Client: The target is a hemerythrin domain-containing protein.

Target sequence: MIGKLTMQHENITNHTTALRAAGRKDDRAAAAAAAAVLGELLHPHTRLEERGLFAEMRTDEMFTEHIDSLCAEHEVIDAELAAICGGDLSRVDPLLNLLANHIDREENGLFPAALVYLDDVHWDRLHEPETPDAGAVAAAHGHSHPHGVGHQHAQL

Starting binder: MDDDEREARRKLKFFRYIFEDIAEDPSLSREEKKELVRIYFKLYLEVLKLYLELQRRRERRRRRRRRRR

The predicted pose of the binder on its target:
């Protein structure tokens, strides 16, 4: 689960380059196209977070307000993308800053905390009947998360 | 950037290592790990609030400069 979400973050971040460039050129057509691509990447990603990890973590009072703020940011991101698609390029820089900070909040805090805090019962509920990513991640965390021993290592 | 902002960002990144160290510590019971996560996640949120405020202050200063021409 966490590994999949982190890979999605990398892909989303890679696609911000086109939007930033279009904003710098004041190119409305290019910005709308780039924002639409980002939206197509973001919508399934944020749904995966909210239906899965966030739903499990939110039940503990320690995480509730933080997760509610992340969910609220998902709505703001969607609105900013829609405004950019509609031609308001003044929203490009605010969106990109919000998105970068949002991803950092998940990867530096919530995701690492979840890996320590959630037990096997929570991970079992997060998985469909076949949950190869979570099983592989659990085995890999004994050894890896990310490579080059990385693990653990590649992000930090 | 602002030195305070840069330091807060560095501290935020360091929390990932803290949580990893907790996860991998064989001397800690599961309950001890959960209690340490509660302590350190609360601290993480305090540093995060500071970082976001410093970042907002920098963006407000940047906008004022562009409007002055």
């Amino acid at each position: 689960m966490i590994g999949k979400l982190t890979m999605q973050h990398e892909n989303i971040t890679n696609h911000t380059t086109a939007l930033r460039a279009a904003g710098r050129k004041d190119d409305r057509a290019a910005a709308a196209a780039a924002a639409a691509v980002l939206g197509e990447l973001l919508h399934p990603h944020t749904r995966l977070e909210e239906r899965g990890l966030f739903a499990e973590m939110r039940t503990d009072e320690m995480f509730t307000e933080h997760i509610d703020s992340l969910c609220a940011e998902h709505e703001v991101i969607d609105a900013e993308l829609a405004a950019i698609c509609g031609g308001d390029l003044s929203r490009v820089d605010p969106l990109l800053n919000l998105l970068a900070n949002h991803i950092d909040r998940e990867e530096n805090g919530l995701f690492p905390a979840a890996l320590v805090y959630l037990d096997d019962v929570h991970w079992d509920r997060l998985h469909e009947p076949e949950t190869p990513d979570a099983g592989a991640v659990a085995a890999a965390h004994g050894h890896s998360h990310p490579h080059g021993v990385g693990h653990q290592h590649a992000q930090l | 950037m602002d030195d305070d902002e840069r330091e807060a960002r560095r501290k935020l990144k360091f929390f990932r290592y803290i949580f990893e160290d907790i996860a991998e510590d064989p001397s800690l019971s599961r309950e001890e790990k959960k209690e340490l996560v509660r302590i350190y996640f609360k601290l993480y949120l305090e540093v995060l609030k500071l970082y976001l405020e410093l970042q907002r202050r920098r963006e407000r200063r940047r906008r004022r400069r562009r409007r002055r021409r």

Consultant: Every structure and effect discussed here comes from comparing computed models, and none is measured.

Client: If the binder's K13R mutant were made, would it lose grip on the target?

Consultant: No, its predicted grip stays about the same. Lys13, in the binder's first helix, only grazes the target's Asn108. Arginine keeps the positive charge and rests more fully against Asn108, but that seems to add little. The starting design remains the running best.

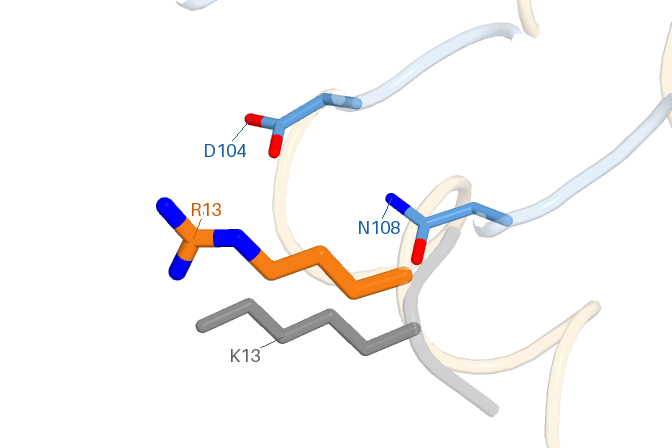
K13R beside the target's Asp104 and Asn108, with the old side chain gray, the new one orange and target residues blue. Throughout, dashed lines are the polar contacts of just the one model drawn; the discussion ignores those that don't recur across predictions.

Client: Is R30K something I'd regret ordering, binding-wise?

Consultant: Not really; predicted binding is about unchanged. Arg30, in the binder's second helix, hydrogen-bonds to the backbone of the target's Tyr117 and forms a salt bridge with Asp119. Lysine holds neither, which suggests these links contribute little. Arg30 stays.

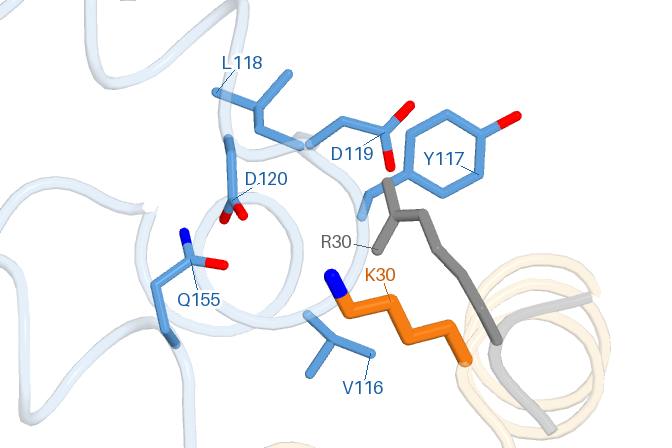
R30K with the target's stretch from Val116 to Asp120.

Client: How would you describe the impact of F19N on binding?

Consultant: Negative, the models predict. Phe19, in the first helix, lies against the target's Pro112 and Ala113, while asparagine reaches only Pro112. The binder's Phe15 gains contact with the target's Gly109, but its Phe41 loses Leu110 and its Tyr44 loses a hydrogen bond to the Arg105 backbone. A small polar side chain probably covers this nonpolar patch poorly, so Phe19 is kept.

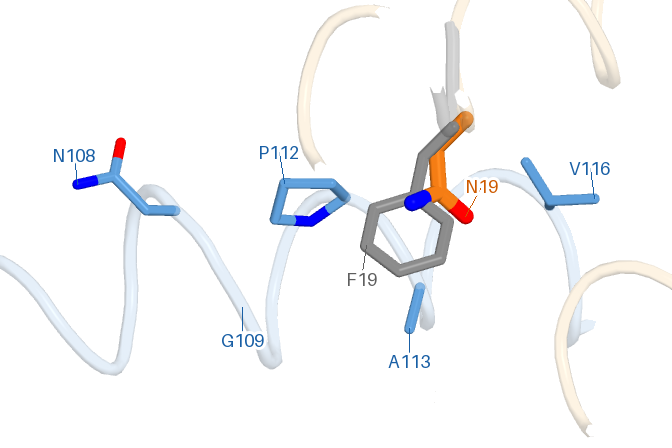
F19N near the target's Pro112, Ala113 and Val116.

Client: Would Y17F loosen the binder's hold?

Consultant: No, the modelled hold is much the same. The change removes a hydroxyl from the first helix, at a position where neither ring makes lasting contact with the target. It isn't carried forward.

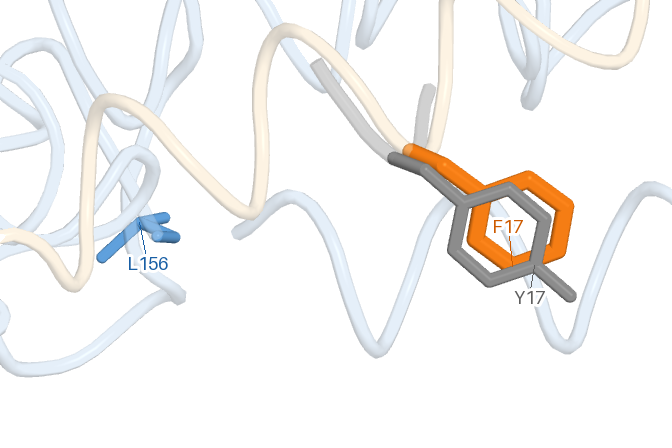
Y17F with the target's Leu156.

Client: Would I regret ordering F15L?

Consultant: Not really; binding is expected to stay level. Phe15, also in the first helix, brushes the target's Asn108, and the smaller leucine loses that touch. The binder's Arg16 gains a hydrogen bond to Asn108 and its Ile22 meets Val116, while its Arg38 loses a hydrogen bond to Tyr117 and its Phe41 leaves Gly109 and Leu110. These shifts may cancel out. We still have the starting design.

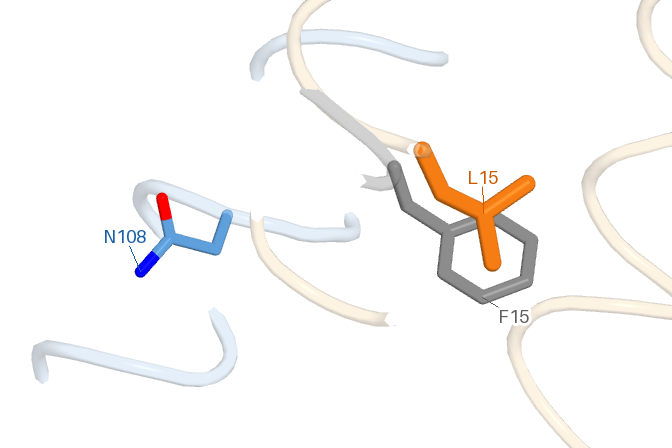
F15L next to the target's Asn108.

Client: What impact does L52Q have on binding?

Consultant: Positive, going by the prediction. Leu52, in the second helix, skims the target's Asn101, and glutamine skims Arg105 instead. An amide may suit this polar edge better than a greasy side chain, though such faint contacts don't really explain the gain. L52Q becomes the running best.

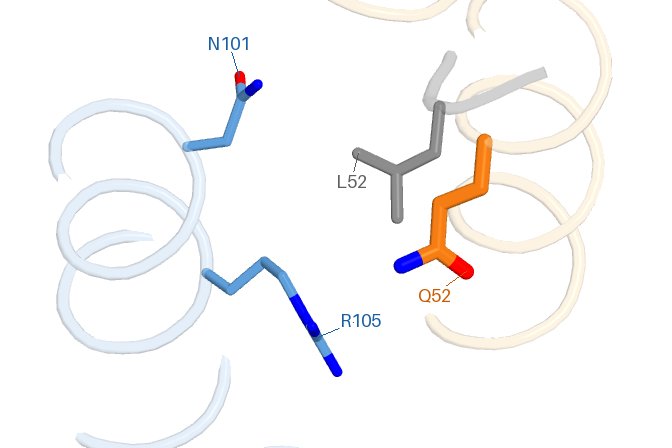
L52Q with the target's Asn101 and Arg105.

Client: With Gln52 in place, would R30K cost any grip?

Consultant: No, the computed grip holds about steady. Here Arg30 hydrogen-bonds to the target's backbone at Val116, Tyr117 and Leu118, and touches Asp119. Lysine gives up those backbone bonds but forms a salt bridge with Asp119, as does the binder's Lys34, while the binder's Arg9 loses its bridge to Asp104. Either positive side chain seems acceptable here, and the running best keeps arginine.

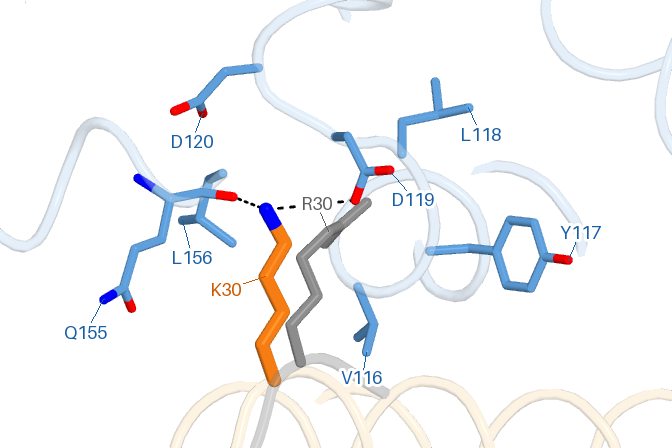
R30K in the Gln52 binder, with the target's Val116, Tyr117, Leu118 and Asp119.

Client: Is L48Y an order I'd regret?

Consultant: Probably; predicted binding gets worse. Leu48, in the second helix, rests against the target's Arg105. Tyrosine keeps that contact and even adds a hydrogen bond to it, so the local contacts don't account for the loss. The ring may fit awkwardly, and the binder's Arg63 now sits near the target's Arg91, where like charges could repel. Leu48 stays.

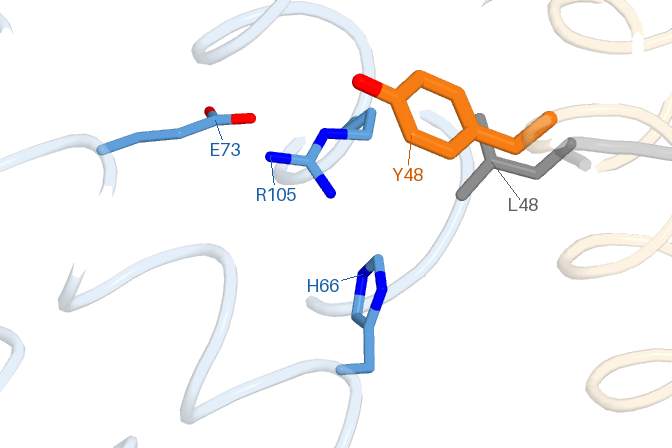
L48Y among the target's His66, Glu73 and Arg105.

Client: How would you describe the effect of V37W?

Consultant: Strongly negative in the prediction. Val37, in the second helix, nestles against the target's Ala113 and Val116. With tryptophan, the binder cannot be placed reliably on the target, so there are no new contacts to trust. My inference is that a spot suited to compact valine has no room for a double ring. The change is dropped.

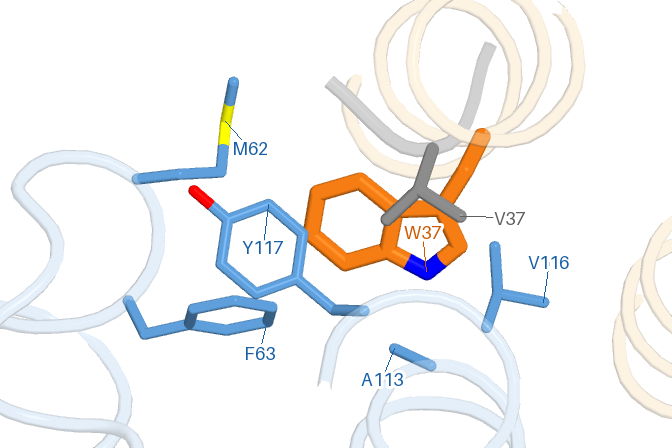
V37W with the target's Met62, Phe63, Ala113, Val116 and Tyr117.

Client: If the F41W mutant were made, would it lose grip?

Consultant: No, its grip is predicted to tighten. Phe41, in the second helix, sits among the target's Met62, Phe63, His66, Gly109, Leu110 and Ala113. Tryptophan keeps all of these, and its ring NH can donate the new hydrogen bond to the Met62 backbone, which phenylalanine cannot.

The binder also shifts: its Ile22 meets the target's Val116, its Ala23 meets Leu115 and Val116, and its Arg38 loses the hydrogen bond to Tyr117. Fuller filling of the pocket, the new bond and the shift may all contribute. F41W joins L52Q in the running best.

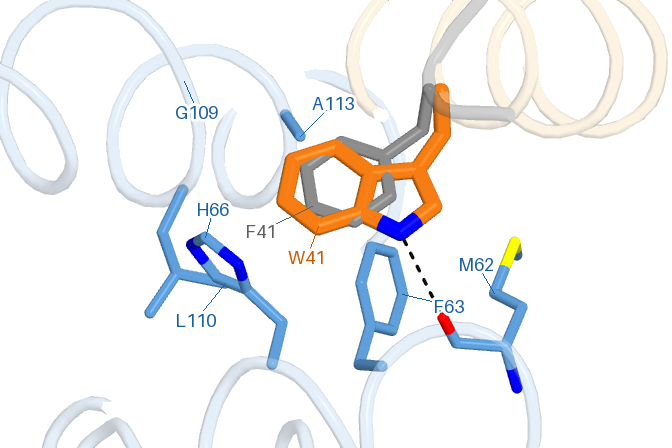
F41W among the target's Met62, Phe63, His66, Gly109, Leu110 and Ala113.

Client: Would I be sorry to have ordered R68L?

Consultant: Not really; modelled binding is about unchanged. Position 68 is in the binder's arginine-rich tail, where neither the charged side chain nor the nonpolar one settles onto the target. The running best stands.

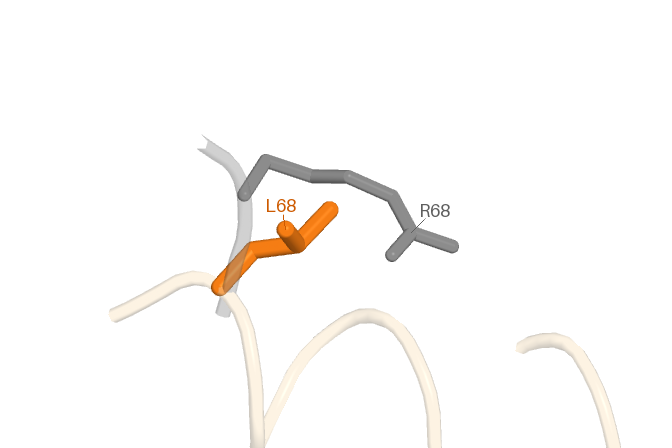
R68L, with no target residue near enough to draw.

Client: What is the impact of K13R now that Trp41 is present?

Consultant: Negligible, by the prediction. Lysine and arginine both just graze the target's Asn108, so the larger charged group apparently finds nothing more to hold. Lys13 stays.

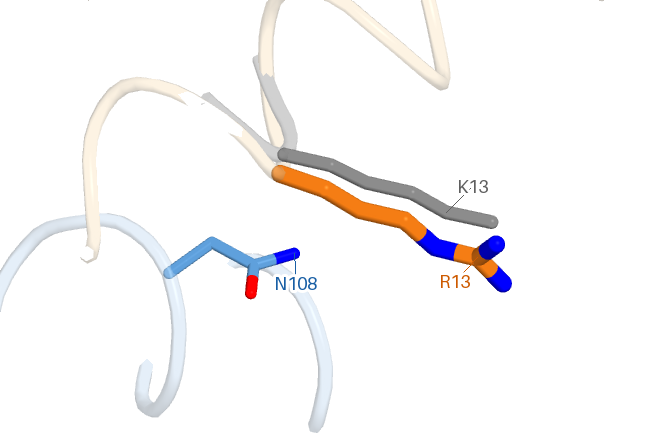
K13R in the Trp41 binder, beside the target's Asn108.

Client: And would K13S weaken the grip?

Consultant: No, the expected grip is much the same. Serine is short and uncharged, yet it brushes the target's Asn108 as lysine does. Taken with the arginine results, this suggests that neither length nor charge matters much at position 13. The change isn't adopted.

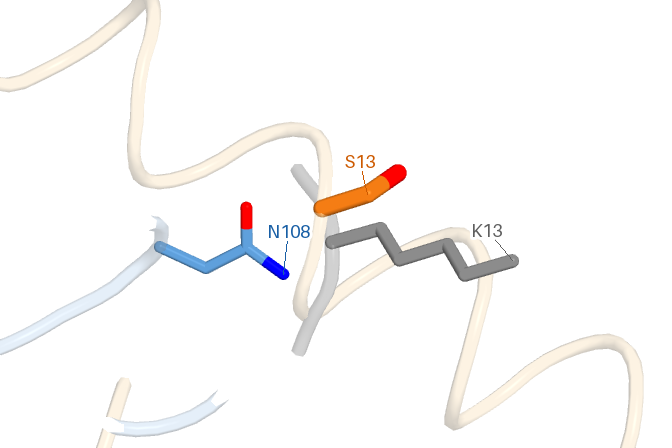
K13S beside the target's Asn108.

Client: Is R56A something I'd regret?

Consultant: Not really; predicted binding hardly moves. Arg56 lies far along the second helix without a stable target partner, and alanine has none either. Trimming the side chain seems to remove nothing the interface uses. The running best is unchanged.

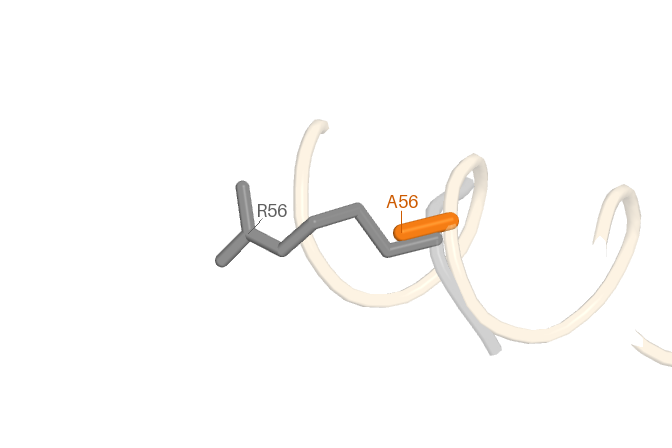
R56A, with no target residue close enough to show.

Client: How would you sum up the effect of E53R?

Consultant: Negligible in the models. This reverses a charge on the second helix, but neither glutamate nor arginine engages the target, which probably explains the indifference. Glu53 stays.

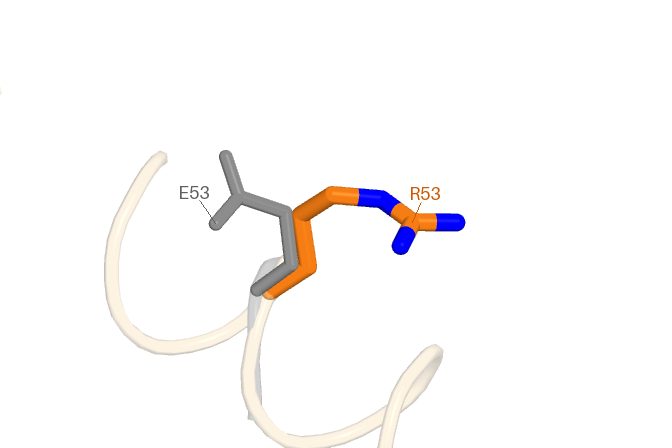
E53R, with no target residue within drawing range.

Client: Would the K33Q mutant lose its hold?

Consultant: No, its computed hold is about equal. Lys33, in the second helix, lightly touches the target's Val116, as does neutral glutamine. The binder's Lys34 gains a salt bridge with the target's Asp119 and its Arg38 meets Tyr117, while its Ile22 leaves Val116 and its Ala23 leaves Leu115 and Val116. That looks like an even trade, and Lys33 is retained.

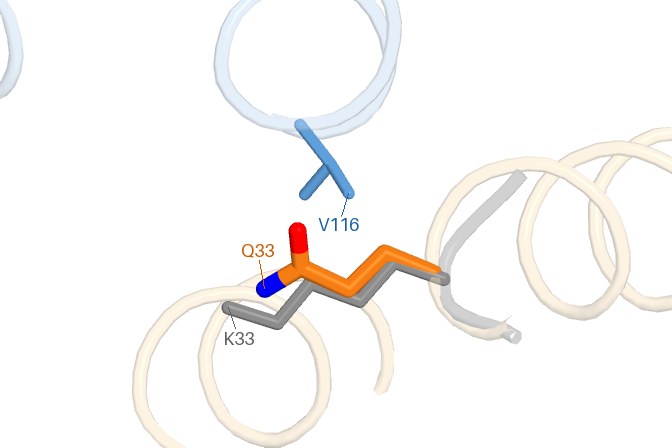
K33Q near the target's Val116, with the old binder laid onto the new pose.

Client: Would ordering R38Y be cause for regret?

Consultant: Not really; binding is predicted to be similar. Arg38, in the second helix, leans on the target's Met62, and tyrosine does likewise. An arginine's long stem and an aromatic ring can both cover methionine, so the charge seems dispensable. Arg38 remains.

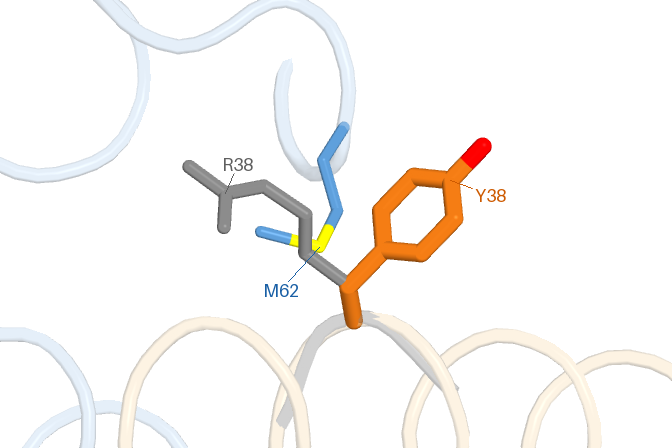
R38Y against the target's Met62.

Client: How would you describe the impact of A23D?

Consultant: Negligible, as modelled. Ala23, in the first helix, touches the target's Leu115 and Val116, whereas aspartate keeps only Val116, and the binder's Ile22 loses that residue. Meanwhile, the binder's Lys34 forms a salt bridge with the target's Asp119, and its Arg38 touches and hydrogen-bonds to Tyr117. Those gains may offset putting a charge by a nonpolar patch. Ala23 stays.

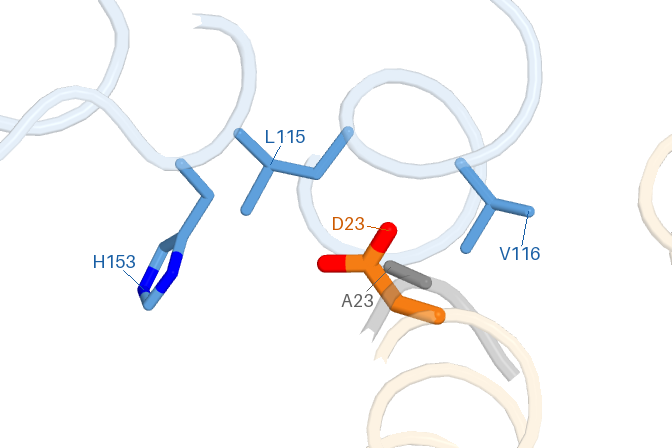
A23D with the target's Leu115, Val116 and His153.

Client: Which design comes out best overall?

Consultant: The one carrying L52Q and F41W. It is predicted to bind far better than the start, with a confidently modelled interface.

Final binder: MDDDEREARRKLKFFRYIFEDIAEDPSLSREEKKELVRIYWKLYLEVLKLYQELQRRRERRRRRRRRRR

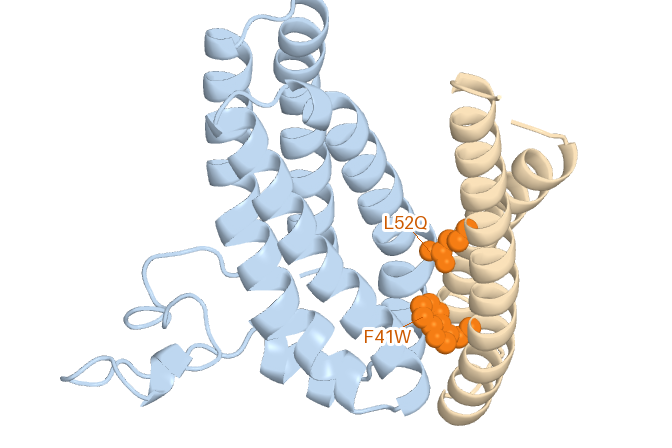
The whole final complex, with the target pale blue, the binder pale orange and the side chains that differ from the start as orange spheres.

Client: So what does this target want from a binder?

Consultant: The predictions favor well-fitted, largely nonpolar side chains over the target's helical surface around Met62 to His66 and Gly109 to Val116. At binder position 41 they favor tryptophan, which fills the pocket and hydrogen-bonds to the Met62 backbone. They favor phenylalanine at 19, over the target's Pro112 and Ala113, compact valine at 37, against Ala113 and Val116, and leucine at 48, against Arg105. At the polar edge, glutamine at 52 does better than leucine, for reasons that remain unclear.

The binder's Arg16, Ile22, Tyr44 and Leu45 also touch the target, but no mutant changes them, so their preferences are unknown. Positions 23, 30 and 38 make contact yet tolerate the replacements tried, and changes at positions with little or no contact mostly make no difference.

The predictions argue against a small polar residue at 19, tyrosine at 48 and, above all, tryptophan at 37. Extra bulk or an added hydrogen bond seems to help only where the target has room for it.